# Designing a minibinder against the C-terminal domain of CinA type S

The binder covers a patch on the C-terminal domain of CinA type S from Actinomycetes: an exposed strand edge, the neighboring helices and their connecting loops. It offers backbone hydrogen bonds and hydrophobic side chains, bordered by charges.

Target sequence: MTAPAQVVALLRDRGESVGTAESLTGGMVSAALTDVPGASAVVRGAVVAYAAEVKEALLGVPSEVVRERGTVSQECAEAMALGGARSLGADWCLATTGVAGPDPSEGHPVGTVHLALAHGEQVVGHRVLTLRGDRDQIRAGTVEQALELLRGRLSGAVSAARGTVETGPAAAAPVAGRTTTQDRDARREDEEG

Starting binder: MVKFNEDNPEGLRRSARIFYRRLREVERDPSKSEKAREIAREMMRWLQEEYPEEVKGVDDEDQ

Here is the predicted structure of the unmutated complex.
Amino acid sequence: MTAPAQVVALLRDRGESVGTAESLTGGMVSAALTDVPGASAVVRGAVVAYAAEVKEALLGVPSEVVRERGTVSQECAEAMALGGARSLGADWCLATTGVAGPDPSEGHPVGTVHLALAHGEQVVGHRVLTLRGDRDQIRAGTVEQALELLRGRLSGAVSAARGTVETGPAAAAPVAGRTTTQDRDARREDEEG
Amino acid sequence: MVKFNEDNPEGLRRSARIFYRRLREVERDPSKSEKAREIAREMMRWLQEEYPEEVKGVDDEDQ
């Protein structure tokens, strides 16, 4: 079963909904979910927000987060995920922000991507990626990794895993600034948002 | 920009009304930039034009 199909099935089993807050992926995460038969029961929709002001307006990203951390950052991705859940009325929200290329953006290399996952009013997952390839490959890789972040959390967190594991699953839990060897290797934030 | 799941009319109505209320909060929030507040106003108008039945009465808190 594909990752999108697994996500839809797991969400249906929980009676929960999902939305997306997408920058560089342009709605592709949501589209991958809606391609699954039966997704209409769980997918609420997507907010696509490139410009910083759009992130502020549609996702409620605090202006100071954009000013102090930038749009390609863990803090921005997390704010986008929380804002998307609230704005769409969804139980879960995946956020994507990063540099798809073909050009670097404001000091960040192409392929730098931040992911965040919100459940309710909490950020419950995040990852920093350094993806290679052209624009299409970077966007597709982001979709794959975003859906895997959600699928992994749904599969491993059916009853009680809410990130209270202080040092626990660092190897599987991607975070900027908290990643170990492989996740922090070349990740950068960028994407005029 | 915003894409709701239109194959679920109940979910669509719920999400559109929630989103409208959130945009109204942004419009009224002085900590948001003036451009962000302008975008929120424009999106509220867009919701009223594209989903008039779904957001009917939402300014009056008539849900």
């Amino acid at each position: 079963m594909t990752a999108p199909a697994q996500v839809v099935a797991l969400l249906r089993d929980r009676g929960e909904s999902v939305g997306t807050a997408e920058s560089l992926t342009g709605g592709m995460v949501s589209a991958a979910l809606t391609d699954v038969p039966g997704a209409s029961a769980v997918v609420r929709g997507a907010v696509v927000a490139y410009a910083a002001e759009v992130k502020e307006a549609l996702l409620g990203v605090p202006s100071e987060v954009v000013r102090e951390r930038g749009t390609v950052s863990q803090e921005c991705a997390e704010a986008m995920a929380l804002g998307g859940a609230r704005s769409l009325g969804a139980d879960w929200c995946l956020a994507t922000t990063g540099v798809a290329g073909p050009d670097p953006s404001e000091g960040h290399p192409v392929g730098t991507v931040h992911l965040a996952l919100a459940h309710g009013e909490q950020v419950v997952g995040h990852r920093v990626l350094t993806l290679r390839g052209d624009r299409d490959q970077i966007r597709a890789g982001t979709v794959e990794q975003a859906l895997e972040l959600l699928r992994g959390r749904l599969s491993g967190a059916v009853s009680a895993a809410r990130g209270t594991v202080e040092t626990g699953p660092a190897a599987a839990a991607p975070v900027a600034g908290r990643t170990t060897t492989q996740d922090r290797d070349a990740r950068r934030e960028d994407e005029e948002g | 920009m915003v894409k709701f799941n239109e194959d679920n009319p109940e979910g669509l109505r719920r999400s559109a009304r929630i989103f409208y209320r959130r945009l109204r909060e942004v419009e009224r929030d002085p900590s948001k930039s003036e451009k962000a507040r302008e975008i929120a106003r424009e999106m509220m108008r867009w919701l009223q034009e594209e989903y008039p039945e779904e957001v009917k009465g939402v300014d009056d808190e008539d849900q």

The 63-residue binder pairs its N-terminal strand with target Ala46 and Val48. Its first helix lies against target Arg86 to Gly89, and its second against target Glu53 to Leu58. Every binding outcome here comes from a prediction, and the structures too are computed rather than measured. Each step mutates the binder's running best and is compared with it.

## The strand and first helix

Step 1 is F4V/I18N, where Phe4 rests on target Leu88 and Ile18 on target Gly89. Predicted affinity falls sharply, leaving no reliable pose. Lost hydrophobic contact is a plausible cause, though either mutation could be responsible.

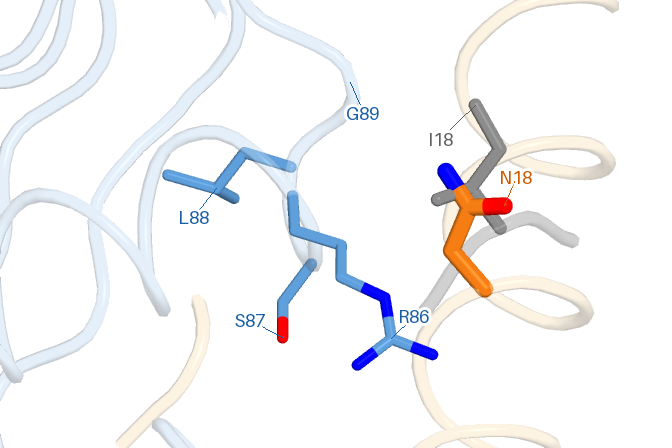
I18N beside target Arg86 to Gly89, with the old side chain gray, the new one orange and target residues blue. In every panel, a dashed line is a polar contact in that particular model; a bond that most other predictions lack is treated as absent in the text.

Step 2 tries N5D/S15A. Asn5 hydrogen-bonds to the backbone of target Ser40, Val43 and Arg44, and Ser15 to that of target Leu88. The result is a steep fall in predicted affinity, without a dependable complex. Neither new side chain can donate a hydrogen bond, which may matter especially at position 5.

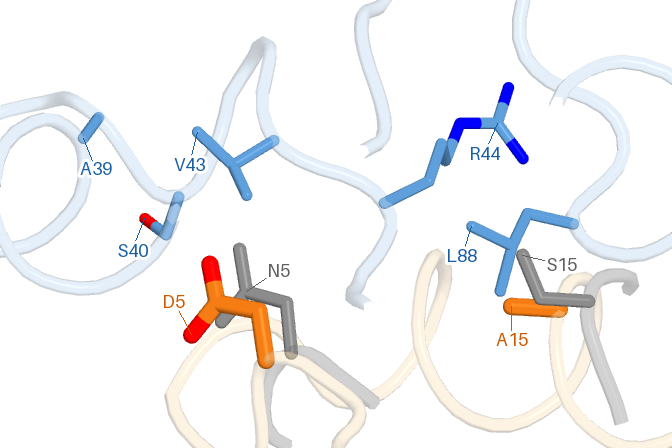
N5D/S15A with target Ser40, Val43, Arg44 and Leu88.

## The helical faces

Step 3, K35F/A36I, changes residues lying against target Glu53 and Ala57, respectively. Predicted affinity falls far, and the binder's placement becomes uncertain. Isoleucine may crowd a space suited to alanine, while phenylalanine removes a positive charge beside a glutamate.

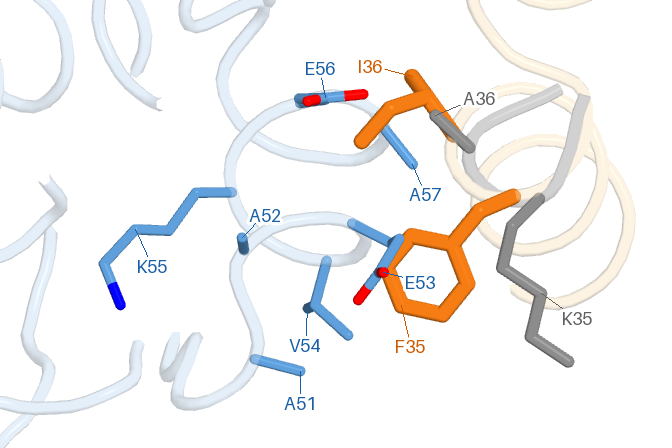
K35F/A36I, overlaid on the earlier pose, near target Glu53 and Ala57.

Step 4 makes F19Y/R22M. Phe19 sits among target Val47, Leu58 and Ser87, while Arg22 leans on target Arg86 and Ser87 despite the like charge. A large fall in predicted affinity follows. There is no trustworthy pose, but burying tyrosine's hydroxyl among hydrophobic groups could be costly.

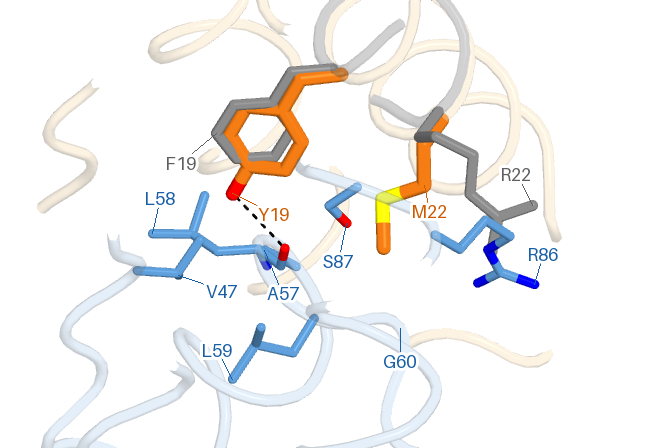
F19Y/R22M near target Val47, Leu58, Arg86 and Ser87.

## The strand and the loop between the helices

Step 5 is V2I/K32Y. Val2 only grazes target Ala46 and Leu58, as Lys32 does target Gly60. Predicted affinity rises, and both mutations join the running best. Ile2 now packs against target Leu58, and Tyr32 lies on target Glu56 and Gly60, hydrogen-bonding to the glycine's backbone. Binder Phe19 also gains contact with target Leu88. The new side chains probably fill underused space, though their contributions cannot be separated.

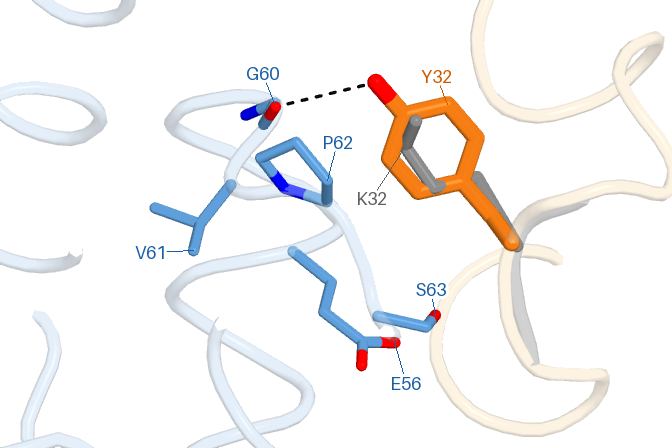
K32Y beside target Glu56 and Gly60 to Ser63.

## Around target Leu88

Step 6, F4Y/S15I, alters the ring touching target Leu88 and the serine bonded to its backbone. Predicted affinity falls heavily, with no convincing pose. A hydroxyl may suit that hydrophobic contact poorly, or isoleucine may be too bulky for the serine's place.

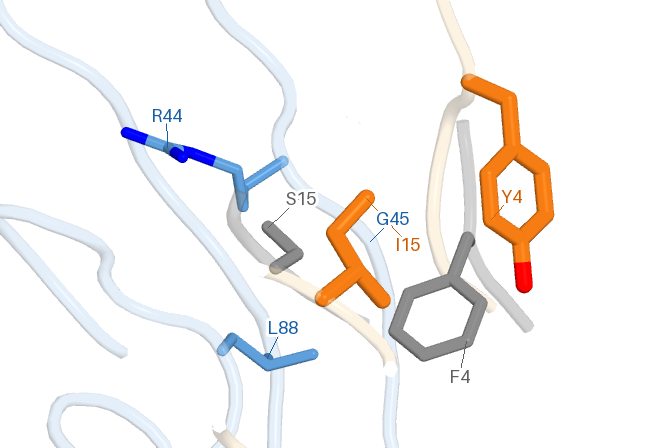
F4Y/S15I with target Arg44, Gly45 and Leu88.

Step 7 combines F4Y/R22L/A36T. Phe4 contacts target Leu88, Arg22 target Arg86, and Ala36 target Glu56 and Ala57. Again the fall in predicted affinity is large and the pose unresolved. Tyr4 is a recurring suspect, but threonine also puts a branched side chain at position 36, as isoleucine does in step 3.

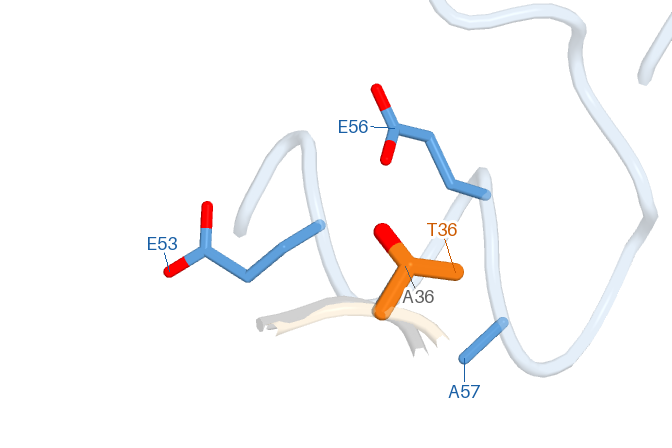
A36T, overlaid on the earlier pose, with target Glu53, Glu56 and Ala57.

## The strand edge and helix flanks

Step 8 tests K3Y/I18T. Lys3 pairs through its backbone with target Ala46, and Ile18 touches target Gly89. Predicted affinity holds about level, so neither is kept. Tyr3 preserves the pairing and adds packing on target Ala46 and Val48, while Thr18 makes only glancing contact. Binder Asn5 loses its packing on target Val43, and binder Asn8 its bond to target Ser40, so gains and losses may cancel.

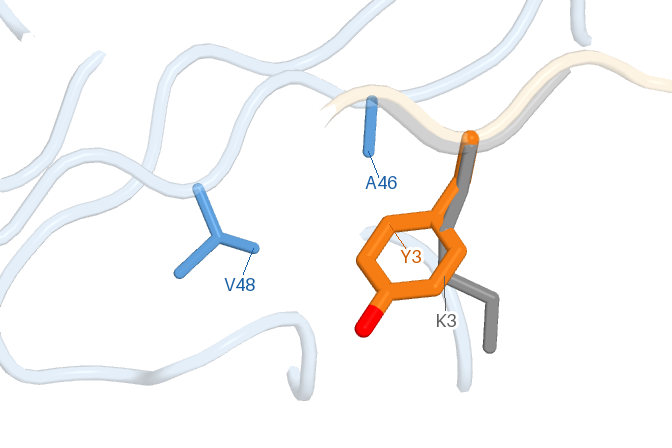
K3Y beside target Ala46 and Val48.

Step 9 is I18T/E34P/M43S. Ile18 meets target Gly89, Met43 meets target Leu58, and Glu34 has no lasting contact. Predicted affinity rises, and all three carry forward. Thr18 and Ser43 merely brush the target, Pro34 has no steady partner, and binder Met1 gains packing on target Val48. These contacts do not readily explain the gain. Proline might steady the start of the second helix, or removing a negative charge near an acidic surface might help.

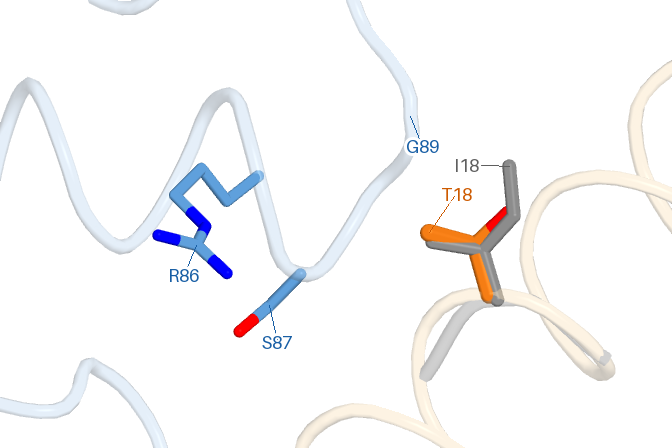
I18T with target Arg86, Ser87 and Gly89.

## The charged rim and loops

Step 10 makes R14K/R22I/K35R. Arg14 is near target Arg44, Arg22 rests on target Arg86 and Ser87, and Lys35 on target Glu53. Here predicted affinity falls. Arg35 retains the glutamate contact, but Lys14 and Ile22 scarcely reach their neighbors. Lost packing may outweigh any relief from charge repulsion.

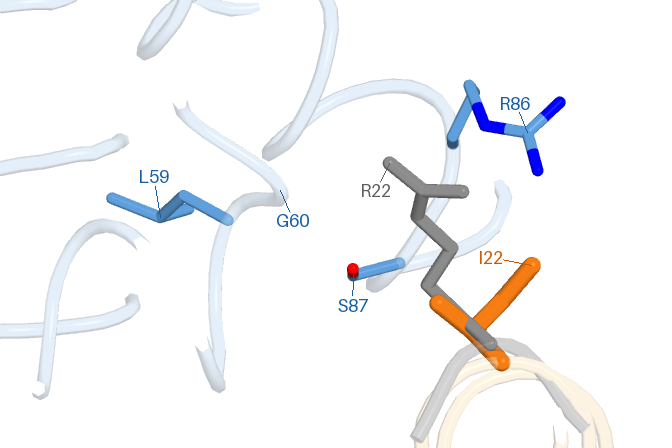
R22I near target Leu59, Gly60, Arg86 and Ser87.

Step 11 is F4Y/S31R/Y32R. Phe4 touches target Leu88, Ser31 makes a backbone hydrogen bond with target Ser63, and Tyr32 covers target Glu56 and Gly60. Predicted affinity falls steeply, and no clear pose emerges. Losing the Tyr32 ring could explain this, but F4Y confounds the comparison.

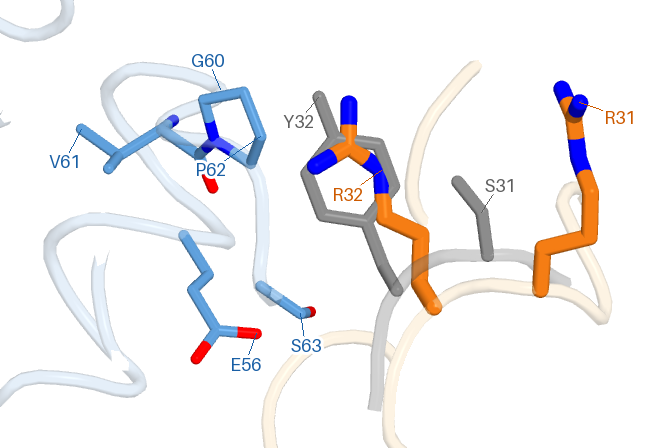
S31R/Y32R beside target Glu56, Gly60 and Ser63.

Step 12 tries K3L/D7N/S15D. Lys3 pairs with target Ala46, Asp7 skims target Ser40, and Ser15 bonds to target Leu88. Predicted affinity is essentially unchanged, and the running best stays. Leu3 and Asn7 pack on those same partners, and Asp15 forms a salt bridge with target Arg44. Binder Phe4 and Asn5 lose packing, perhaps offsetting these gains. The serine's hydrogen bond appears replaceable.

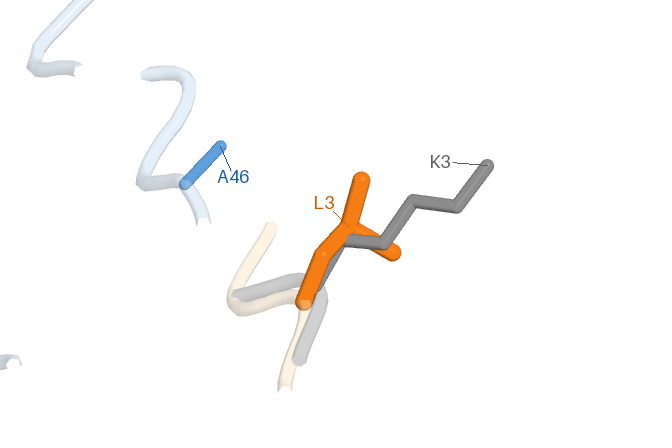
K3L against target Ala46.

## Around target Leu58

Step 13 is M1I/F19Y/R22W. Met1 pairs with and rests on target Val48, Phe19 nestles among target Val47, Leu58, Ser87 and Leu88, and Arg22 meets target Arg86 and Ser87. Predicted affinity falls by a wide margin. Ile1 keeps the pairing but loses the packing. Tyr19 and Trp22 add hydrogen bonds to the backbone of target Leu58 and Ala57, respectively, so the contacts explain little. As in step 4, burying a hydroxyl may cost more than it returns.

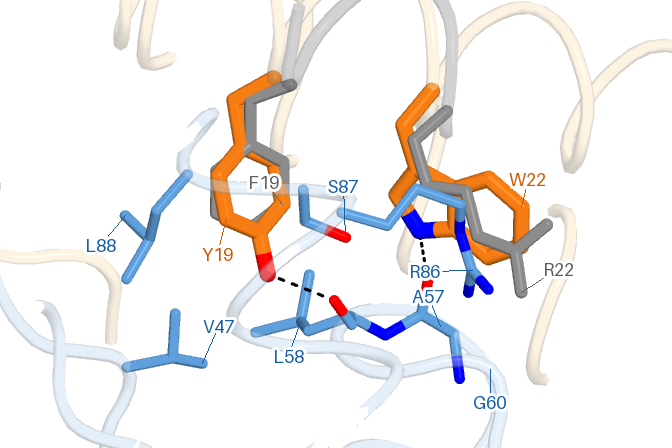
F19Y/R22W among target Val47, Ala57, Leu58, Arg86 and Ser87.

Step 14 combines I2Y/N5G/Y32M. Ile2 touches target Leu58, Asn5 grips target Ser40, Val43 and Arg44, and Tyr32 lies on target Glu56 and Gly60. A sharp fall in predicted affinity leaves no credible pose. Removing side chains that bond to the target's backbone is a likely cause, and Tyr2 may also be too large.

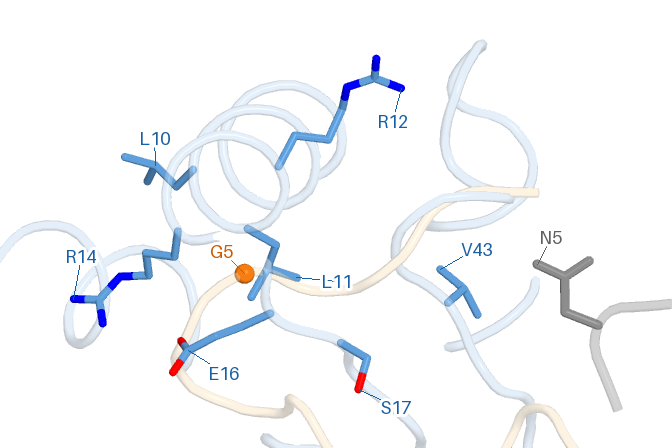
N5G, overlaid on the earlier pose, with target Leu11, Glu16, Ser17 and Val43.

## Beside target Ala57

Step 15 makes R14G/E25R/A40K. Arg14 lies near target Arg44, Glu25 has no stable contact, and Ala40 just reaches target Ala57. Predicted affinity falls greatly, with the placement uncertain. Glycine could loosen the first helix, and lysine could crowd the interface.

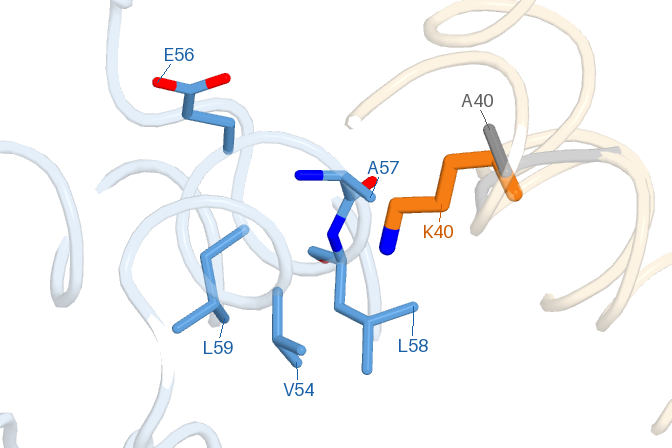
A40K, overlaid on the earlier pose, near target Val54, Ala57 and Leu58.

Step 16 is D7V/R22M/I39V. Asp7 grazes target Ser40, Arg22 contacts target Arg86 and Ser87, and Ile39 spans target Glu53, Val54 and Ala57. The combination brings a fall in predicted affinity. Val7 settles on target Ser40 and Met22 adds target Leu59, but Val39 loses target Glu53. Binder Asn8 and Ser15 give up their bonds to the target's backbone, the serine switching to target Arg44. Those losses may outweigh the added packing.

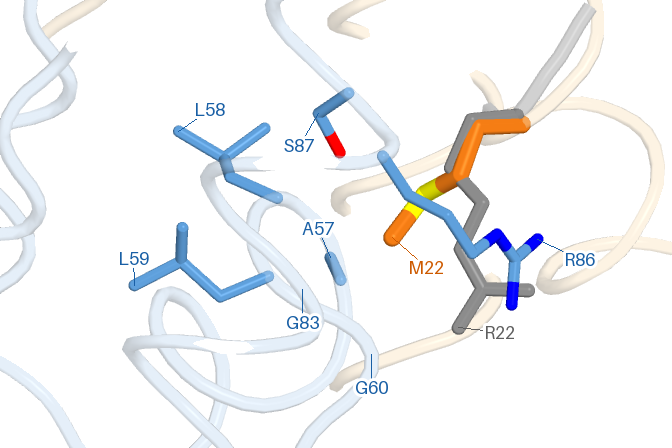
R22M with target Leu59, Arg86 and Ser87.

## What this surface wants

The overall best comes from step 9 and carries V2I/I18T/K32Y/E34P/M43S. Its predicted affinity is far above the starting design's, with a confidently modelled interface.

Final binder: MIKFNEDNPEGLRRSARTFYRRLREVERDPSYSPKAREIARESMRWLQEEYPEEVKGVDDEDQ

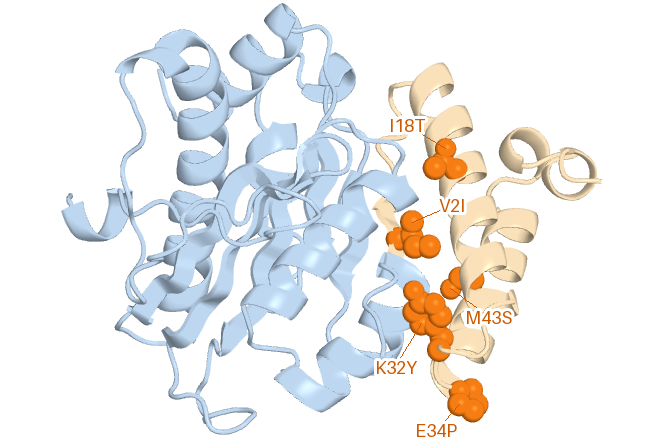
The final complex, with the target pale blue, the binder pale orange and side chains that differ from the start as orange spheres.

The predictions favor a binder strand paired with target Ala46 and Val48, followed by a hydrogen-bond donor, Asn5, facing the target's backbone. They favor hydrophobic Ile2, Phe4 and Phe19 around target Leu58 and Leu88, and Tyr32 reaching target Gly60. On the binder's helices, they favor keeping long Arg22, small Ala36 and hydrophobic Ile39. Binder positions 3, 7, 18 and 43 look more tolerant.

The predictions argue against tyrosine at binder positions 4 or 19, hydrophobic replacements for Arg22, branching at 36, and removing Asn5 or Tyr32. Each of these is an inference from mutations made in combination.